# Editing a minibinder against a Serratia ImpA family protein

The starting design is a 67-residue helical minibinder that lies along a type VI secretion system ImpA family N-terminal domain-containing protein from Serratia sp. 506_PEND. Every structure and binding effect described here is computed, and none is measured.

Starting design: MSSNFSNKEVLERLKAFLEALKKGDVKAIYKAFRDYFLSELEEILKSETNEEIKEALKEIIEVLKSS

Target, possibly one domain of the protein: MTFRHPWSPRLLAVLPDDLTESAVSADDPLWEKTETELVKLGSLAHSEVSLDAVALDCLTLLETRTKDMRVLVQLVRCLQHPATAESWSAALVLMDDWLSAWWTLAWPSSPAQKQRLMV

Modelled complex:
């Protein structure tokens, strides 16, 4: 099987069941780092935001710490930010690979809650 | 993180997604994210210059609107 994106193997990495089914810890330092960086988008420091760095941090979170769908949504938004067919198609294949593997187990458990994450 | 994918690679990805939508063989998540996809795709279409990619985007948008 040839992966459609070089990050797909990292997204498909297996975690222990308790990490797979739980939200990312609110105190997780990597998750806090992503939130801190994204707050800059609404501030005078917005030109200093590296969305590539945030995307890499989200990838690390999804590979090693959690299958919290909020982290996937942030990854997709960061990748799609250029608003091009290239960036959208890349984000789509990563999302498709992740959801195929983790939709049922990923936090939050409710399909309705999962759906509300993409407004 | 801008991957430098060629227009051919982009087109192949768009066509694969379009085929999955047409077959009705898509995850329920794609139906739930329909409005998100439509918003993003319509913005992308405004700036896309490759005619084959534009046509693929239009077909995806039409299928999403009809589903």
């Amino acid at each position: 099987m040839t992966f459609r994106h070089p990050w797909s193997p990292r997204l498909l990495a297996v975690l222990p069941d308790d990490l797979t089914e739980s939200a990312v810890s609110a105190d997780d330092p990597l998750w806090e780092k992503t939130e801190t960086e994204l707050v800059k988008l609404g501030s005078l420091a917005h030109s200093e935001v590296s969305l590539d760095a945030v995307a890499l941090d989200c990838l690390t979170l999804l590979e090693t710490r959690t299958k919290d769908m909020r982290v996937l949504v942030q990854l997709v938004r960061c990748l799609q930010h250029p608003a091009t067919a290239e960036s959208w198609s890349a984000a789509l294949v990563l999302m498709d690979d992740w959801l195929s593997a983790w939709w049922t187990l990923a936090w939050p458990s409710s399909p309705a809650q999962k759906q509300r994450l993409m407004v | 993180m801008s991957s430098n994918f060629s227009n051919k690679e982009v087109l192949e990805r768009l066509k694969a997604f379009l085929e999955a939508l047409k077959k009705g063989d898509v995850k329920a998540i794609y139906k739930a994210f329909r409005d998100y996809f439509l918003s993003e795709l319509e913005e992308i279409l405004k700036s896309e210059t490759n005619e084959e990619i534009k046509e693929a985007l239009k077909e995806i948008i039409e299928v999403l609107k009809s589903s």

The binder's first helix sets V10, R13, L14 and F17 against the target's A85–V93 stretch. Its second helix runs from I29, beside target L99 and W103, past F37 and L41 on target W88, to I44 near target A83. Binder K27 and Y30 make polar contacts with target D96. Each candidate is compared with the working design, the best one so far.

## Candidate 1: I29L

Does I29L show enhanced affinity over the working design?

Prediction: No, comparable. In helix 2, leucine covers target L99 and W103 just as isoleucine does, suggesting that either branching pattern suits this hydrophobic patch. The working design keeps I29.

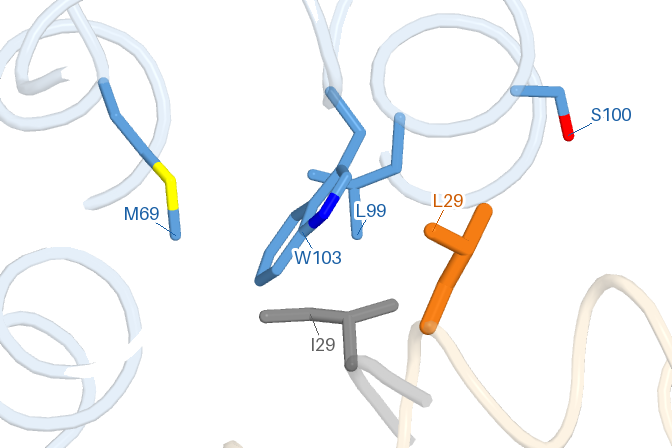
I29L beside target L99, S100 and W103, with the old side chain gray, the new one orange and target residues blue. Each close-up shows one of several predicted models, with close polar atoms joined by dashes; the text counts only contacts that most of the models share.

## Candidate 2: K27R

What verdict would you give K27R for binding the target?

Prediction: Favourable; binding goes up. Lysine, early in helix 2, forms a salt bridge with target D96 and a hydrogen bond to target S100, whereas arginine has no lasting target contact. The contacts do not explain the gain. K27R joins the working design.

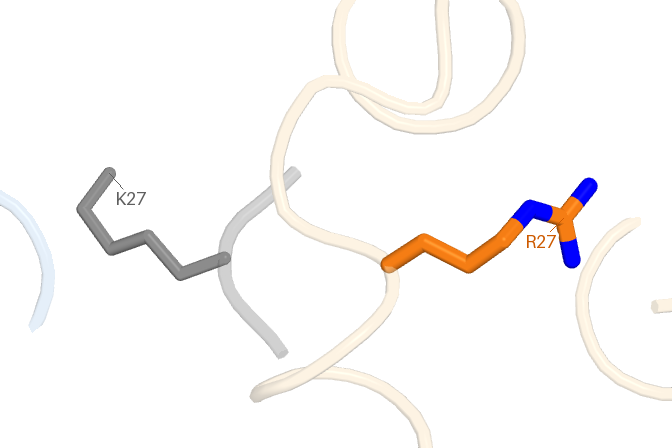
K27R, with the old binder laid onto the new pose and no target residue near enough to draw.

## Candidate 3: E40S+I53M

With E40S+I53M, is binding tightened or loosened?

Prediction: Greatly loosened, by the look of it. Binder E40 in helix 2 only grazes target Q80 and W88, and I53 in helix 3 grazes target A85. The candidate has no reliable pose, so the cause is unclear. Both edits are dropped.

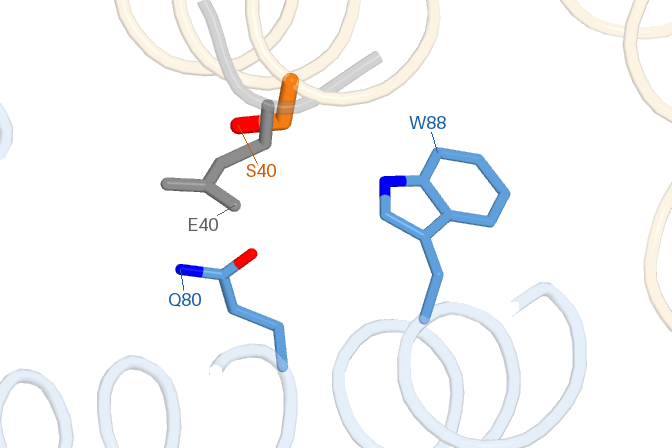
E40S with target Q80 and W88.

## Candidate 4: A32N+I44Y

Might A32N+I44Y be expected to bind more poorly?

Prediction: Yes, far more poorly. In helix 2, A32 rests on target Q115, and I44 nestles among target A83, T84, A85 and W88. Larger, more polar replacements may crowd these sites, but the model cannot place the candidate with confidence. Neither edit stays.

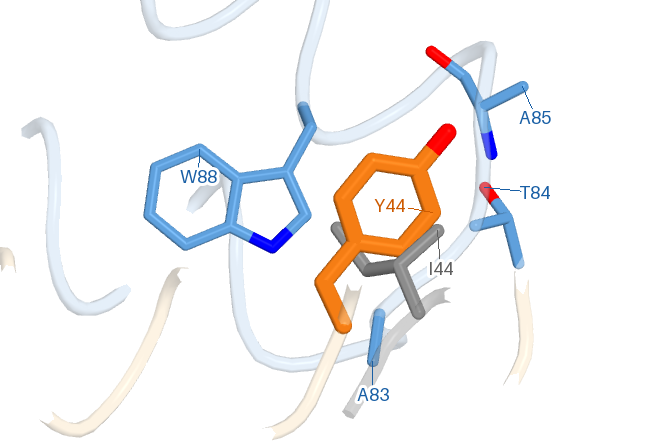
I44Y with target A83, T84, A85 and W88.

## Candidate 5: I29P

Does binding rise after I29P?

Prediction: No, it falls. Proline keeps the contact with target W103, but binder F33, one turn along, loses target M95. Proline lacks a backbone NH and may distort helix 2. I29 remains.

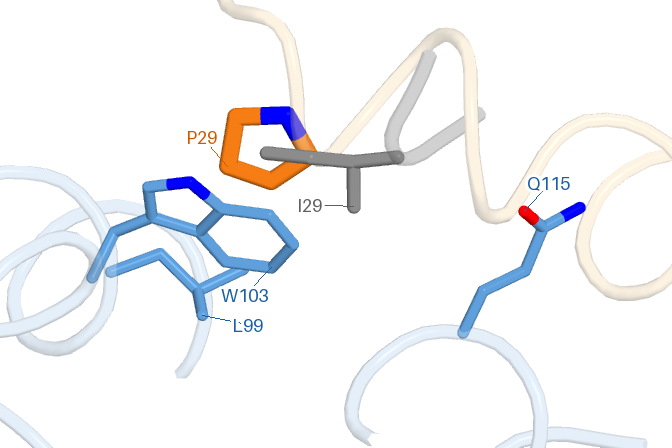
I29P with target L99, W103 and Q115.

## Candidate 6: L41V

Assume L41V is introduced. Does binding drop?

Prediction: Yes, it drops. Valine still meets target W88 from helix 2, and binder F37 gains target L92. A shorter side chain, branched next to the backbone, may fit the tryptophan or the helix less well. L41 stays.

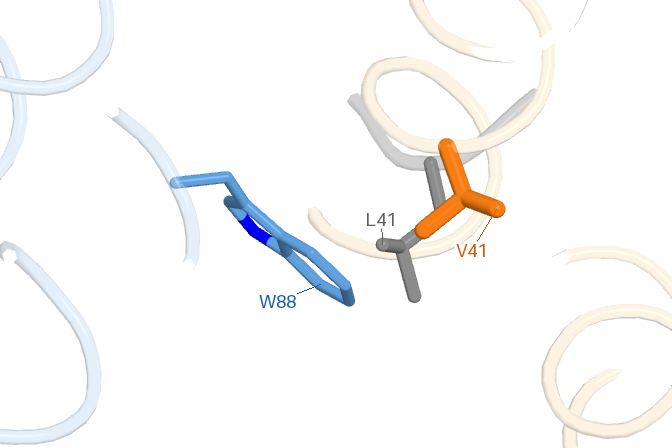
L41V with target W88.

## Candidate 7: F37V+E40M+I44Q

Does F37V+E40M+I44Q show enhanced affinity?

Prediction: No, greatly diminished. These helix 2 edits remove an aromatic ring from target W88 and M95, replace a glutamate skimming target Q80, and put an amide at the target's A83–A85 patch. Lost hydrophobic packing is plausible, but the pose is too uncertain to tell. The candidate is discarded.

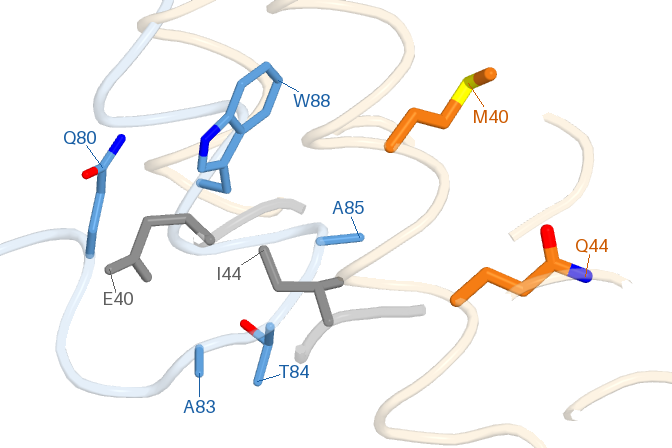
I44Q and E40M laid onto the earlier pose, with target Q80, A83, A85 and W88.

## Candidate 8: L41I

What is your verdict on L41I?

Prediction: Unfavourable; binding goes down. Isoleucine retains target W88, while binder F33 loses target M95. Since isoleucine matches leucine in size, shape seems to matter here. Leucine is retained.

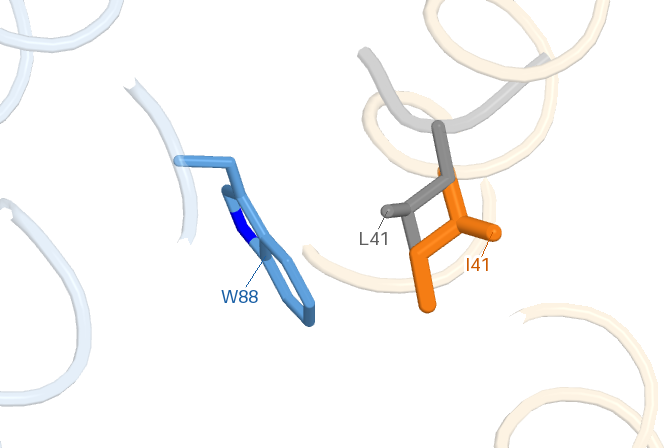
L41I with target W88.

## Candidate 9: S47G

Does S47G tighten or loosen binding?

Prediction: It appears to loosen it. Serine, late in helix 2, brushes target A83, and glycine has no stable target contact. Glycine's flexibility may also weaken the helix. S47 stays.

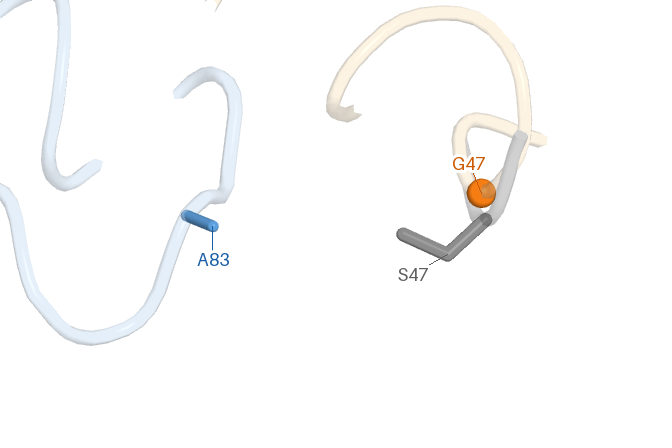
S47G with target A83.

## Candidate 10: L41M

Might L41M bind more poorly?

Prediction: Yes, poorer binding is expected. Methionine reaches target L92 as well as W88, but binder L14 and F17 lose that tryptophan, and F33 loses target M95. With valine, isoleucine and methionine all trailing, leucine's particular shape probably fits best, and it remains.

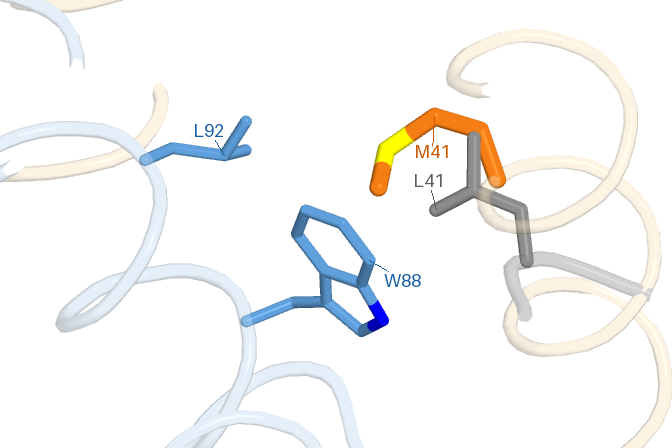
L41M with target W88 and L92.

## Candidate 11: D25R+V26N

Does binding rise after D25R+V26N?

Prediction: Yes, it rises. Neither original loop residue holds the target. In a shifted pose, arginine forms salt bridges with target D96 and D97, despite the like charge of target R4 nearby. Asparagine hydrogen-bonds to the backbone and side chain of target D96 and touches target L99 and S100.

The loop now seems to complement this acidic patch, though the credit cannot be divided between the edits. Both enter the working design.

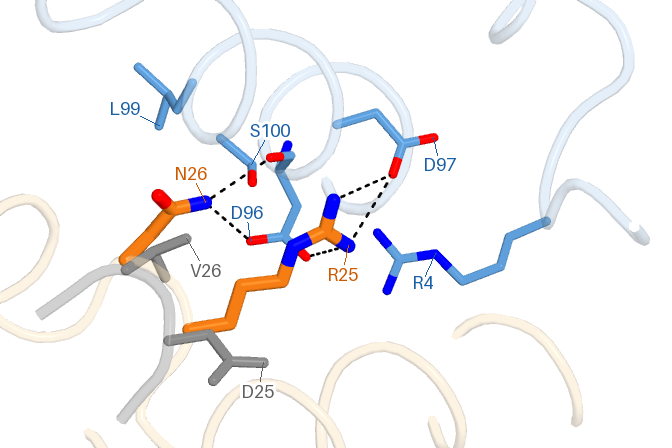
D25R and V26N, the old binder laid onto the new pose, with target R4, D96, D97, L99 and S100.

## Candidate 12: V10Y+R13K+R25Q

Assume V10Y+R13K+R25Q is introduced. Does binding drop?

Prediction: Yes, steeply. In helix 1, tyrosine loses valine's contact with target A85, and lysine loses arginine's with target H5. In the loop, glutamine hydrogen-bonds to target D96 and S100 but gives up both salt bridges. Any of these losses could contribute, and no edit is kept.

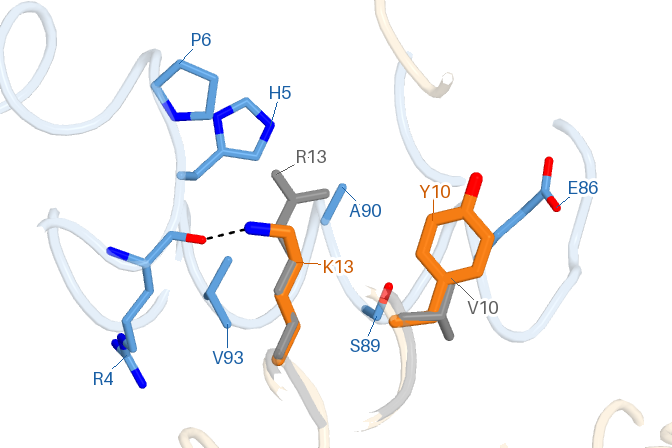
R13K and V10Y with target R4, H5, E86, S89 and V93.

## Candidate 13: I29A

Does I29A show enhanced affinity?

Prediction: No, comparable. Even alanine reaches target L99 and W103. Bulk therefore seems dispensable here, which supports a backbone explanation for the proline result. The working design is unchanged.

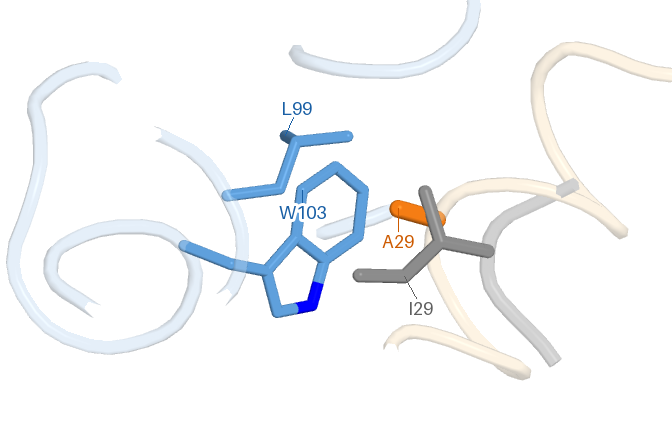
I29A with target L99 and W103.

## Candidate 14: R13S+Y30E+I44K

What verdict would you give R13S+Y30E+I44K?

Prediction: Strongly unfavourable; binding goes far down. The pose shifts, and serine merely brushes target V93, losing arginine's hold on target R4, H5 and S89. In helix 2, glutamate loses tyrosine's packing on target M95 and L99 and its hydrogen bond to target D96, which may repel the new charge. Lysine keeps target W88 but loses A83 and T84. All three are dropped.

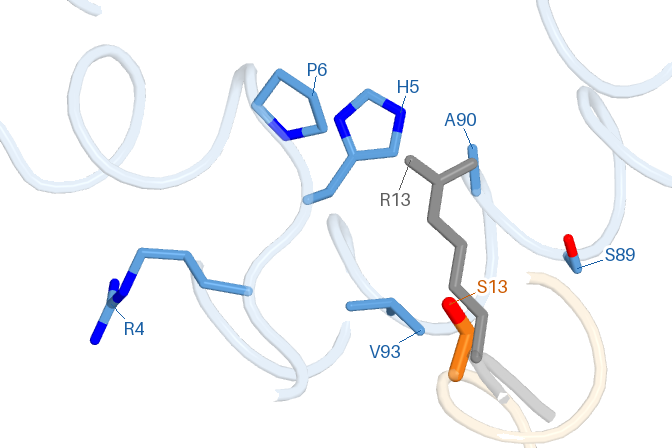
R13S with target R4, H5, S89 and V93.

## Candidate 15: F17I+L57I

With F17I+L57I, is binding tightened or loosened?

Prediction: Much loosened, it seems. In helix 1, phenylalanine lies on target L92 and D96; isoleucine keeps L92 and trades D96 for target W88, S89 and V93. Binder position 57, in helix 3, grazes target A85 either way. The wider contact at 17 does not explain the decline, and altered packing within the binder is possible. Neither edit stays.

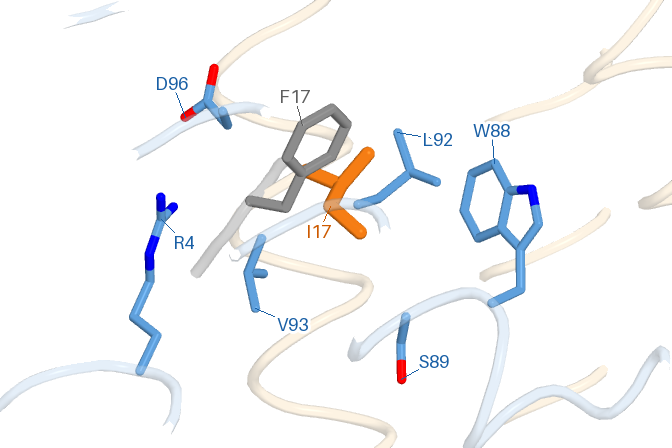
F17I with target W88, S89, L92, V93 and D96.

## Candidate 16: L14Q+A16W

Might L14Q+A16W bind more poorly?

Prediction: Yes, it should. In helix 1, glutamine gives up leucine's packing on target S89 and only skims target A85. Tryptophan adds target L92 and D96 to alanine's contact with target R4. The pose shifts, and binder F17 and R25 lose their packing on target D96, perhaps crowded by the large ring. The pair is discarded.

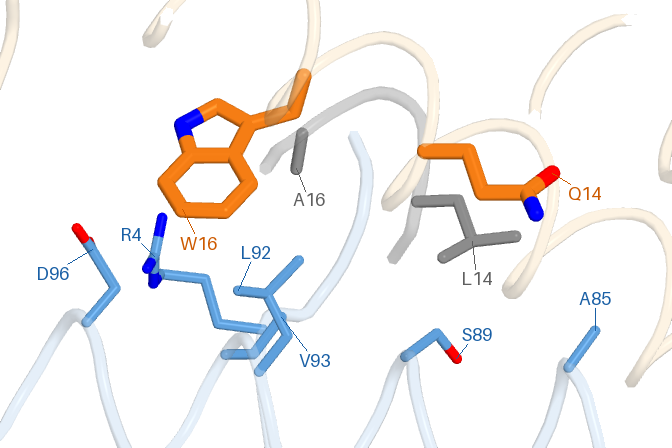
A16W and L14Q with target R4, A85, S89, L92 and D96.

## Candidate 17: M1S+S2A+R13L

Does binding rise after M1S+S2A+R13L?

Prediction: Yes, it rises. The binder's first two residues have no persistent target contact beforehand. Now S1 brushes target W7, while A2 rests on it and makes a backbone hydrogen bond to target H5. Leucine loses arginine's hydrogen bond to the target R4 backbone but packs against target F3, R4, H5, S89 and V93. Binder F5 and E9 also gain target F3.

A neutral, hydrophobic residue at 13 may help the target's N-terminal loop settle against the binder, although no candidate isolates it. All three edits join the working design.

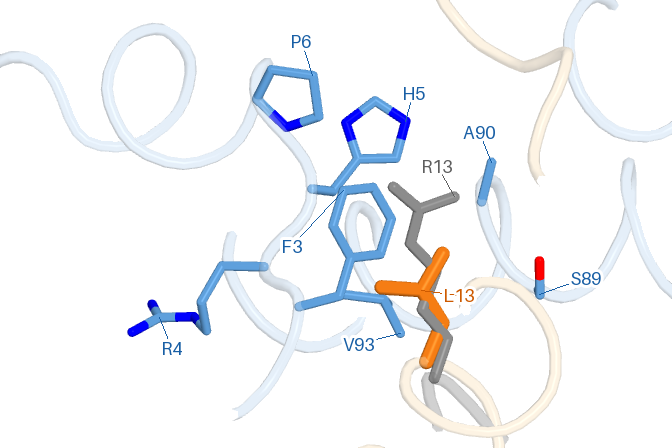
R13L with target F3, R4, H5, S89 and V93.

## Candidate 18: F5M+L13P+E40L

Assume F5M+L13P+E40L is introduced. Does binding drop?

Prediction: Yes, sharply. In a shifted pose, methionine in the binder's opening loop trades target H5 for A90. Proline retains only target V93 of leucine's partners, picks up target M1, and may bend helix 1. Leucine at 40 adds target Q80 and A83 to W88, but its own effect is unknown. None is kept.

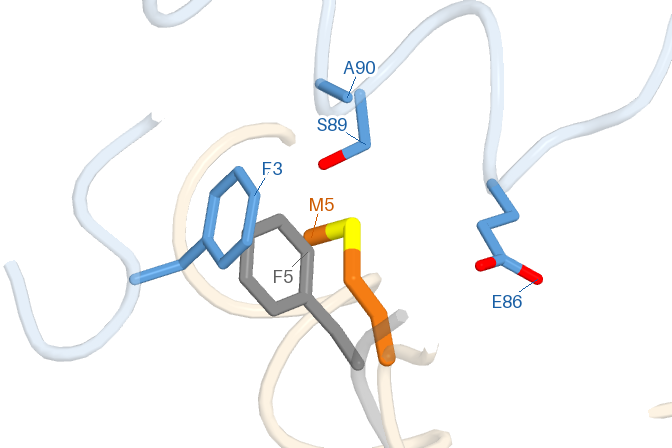
F5M, the old binder laid onto the new pose, with target F3, E86, S89 and A90.

## Candidate 19: E9D

Does E9D show enhanced affinity?

Prediction: No, diminished. Glutamate in helix 1 lies against target F3, which the shorter aspartate hardly reaches, and binder A2 loses target H5 and W7. The charge is unchanged, so reach or helix preference probably matters. E9 stays.

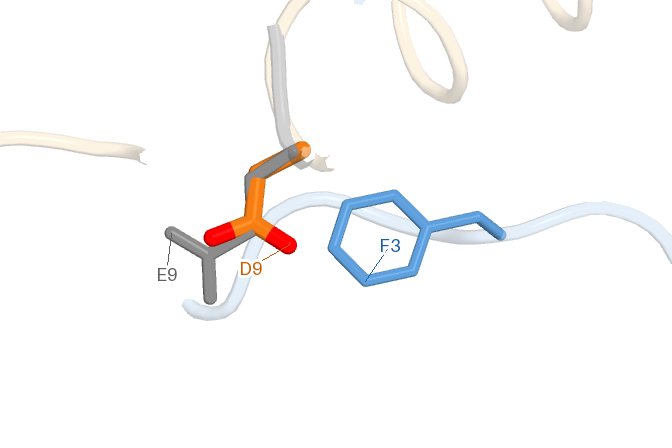
E9D with target F3.

## What the target wants

The best design overall is candidate 17, carrying M1S+S2A+R13L+D25R+V26N+K27R. It is predicted to bind far better than the starting design, with a confidently modelled interface.

Final design: SASNFSNKEVLELLKAFLEALKKGRNRAIYKAFRDYFLSELEEILKSETNEEIKEALKEIIEVLKSS

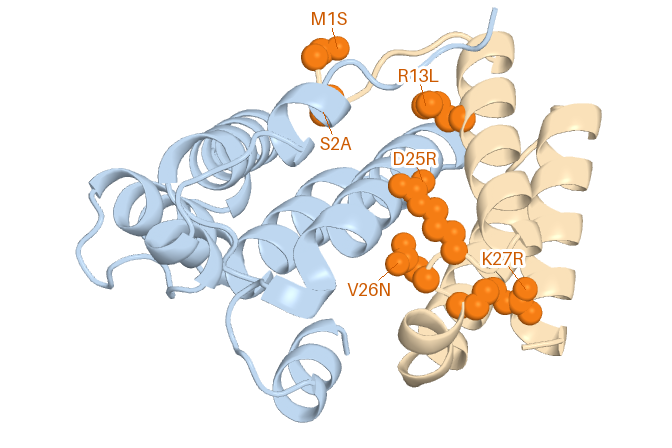
The final complex, with the target pale blue, the binder pale orange and side chains that differ from the start as orange spheres.

The predictions favour a hydrophobic face over the target's A83–L99 stretch, supplied by binder V10, F17, Y30, F37 and I44, although these are edited only in combination. Leucine is preferred at binder position 41, even though its direct contact with target W88 fades in the final model. Binder position 29 accepts isoleucine, leucine or alanine.

At target D96 and D97, the predictions favour a positive charge and a hydrogen-bonding partner, as binder R25 and N26 provide together. Arginine also beats lysine at binder position 27, for reasons the contacts leave open. Along the target's F3–W7 segment, they favour the combination of binder S1, A2 and L13, supported by aromatic F5 and the reach of E9.

They disfavour proline at binder position 29, glycine at 47, aspartate at 9 and, less certainly, polar or charged replacements along the hydrophobic face. Extra contacts alone are a poor guide, since several candidates gain them and are still predicted to bind more weakly.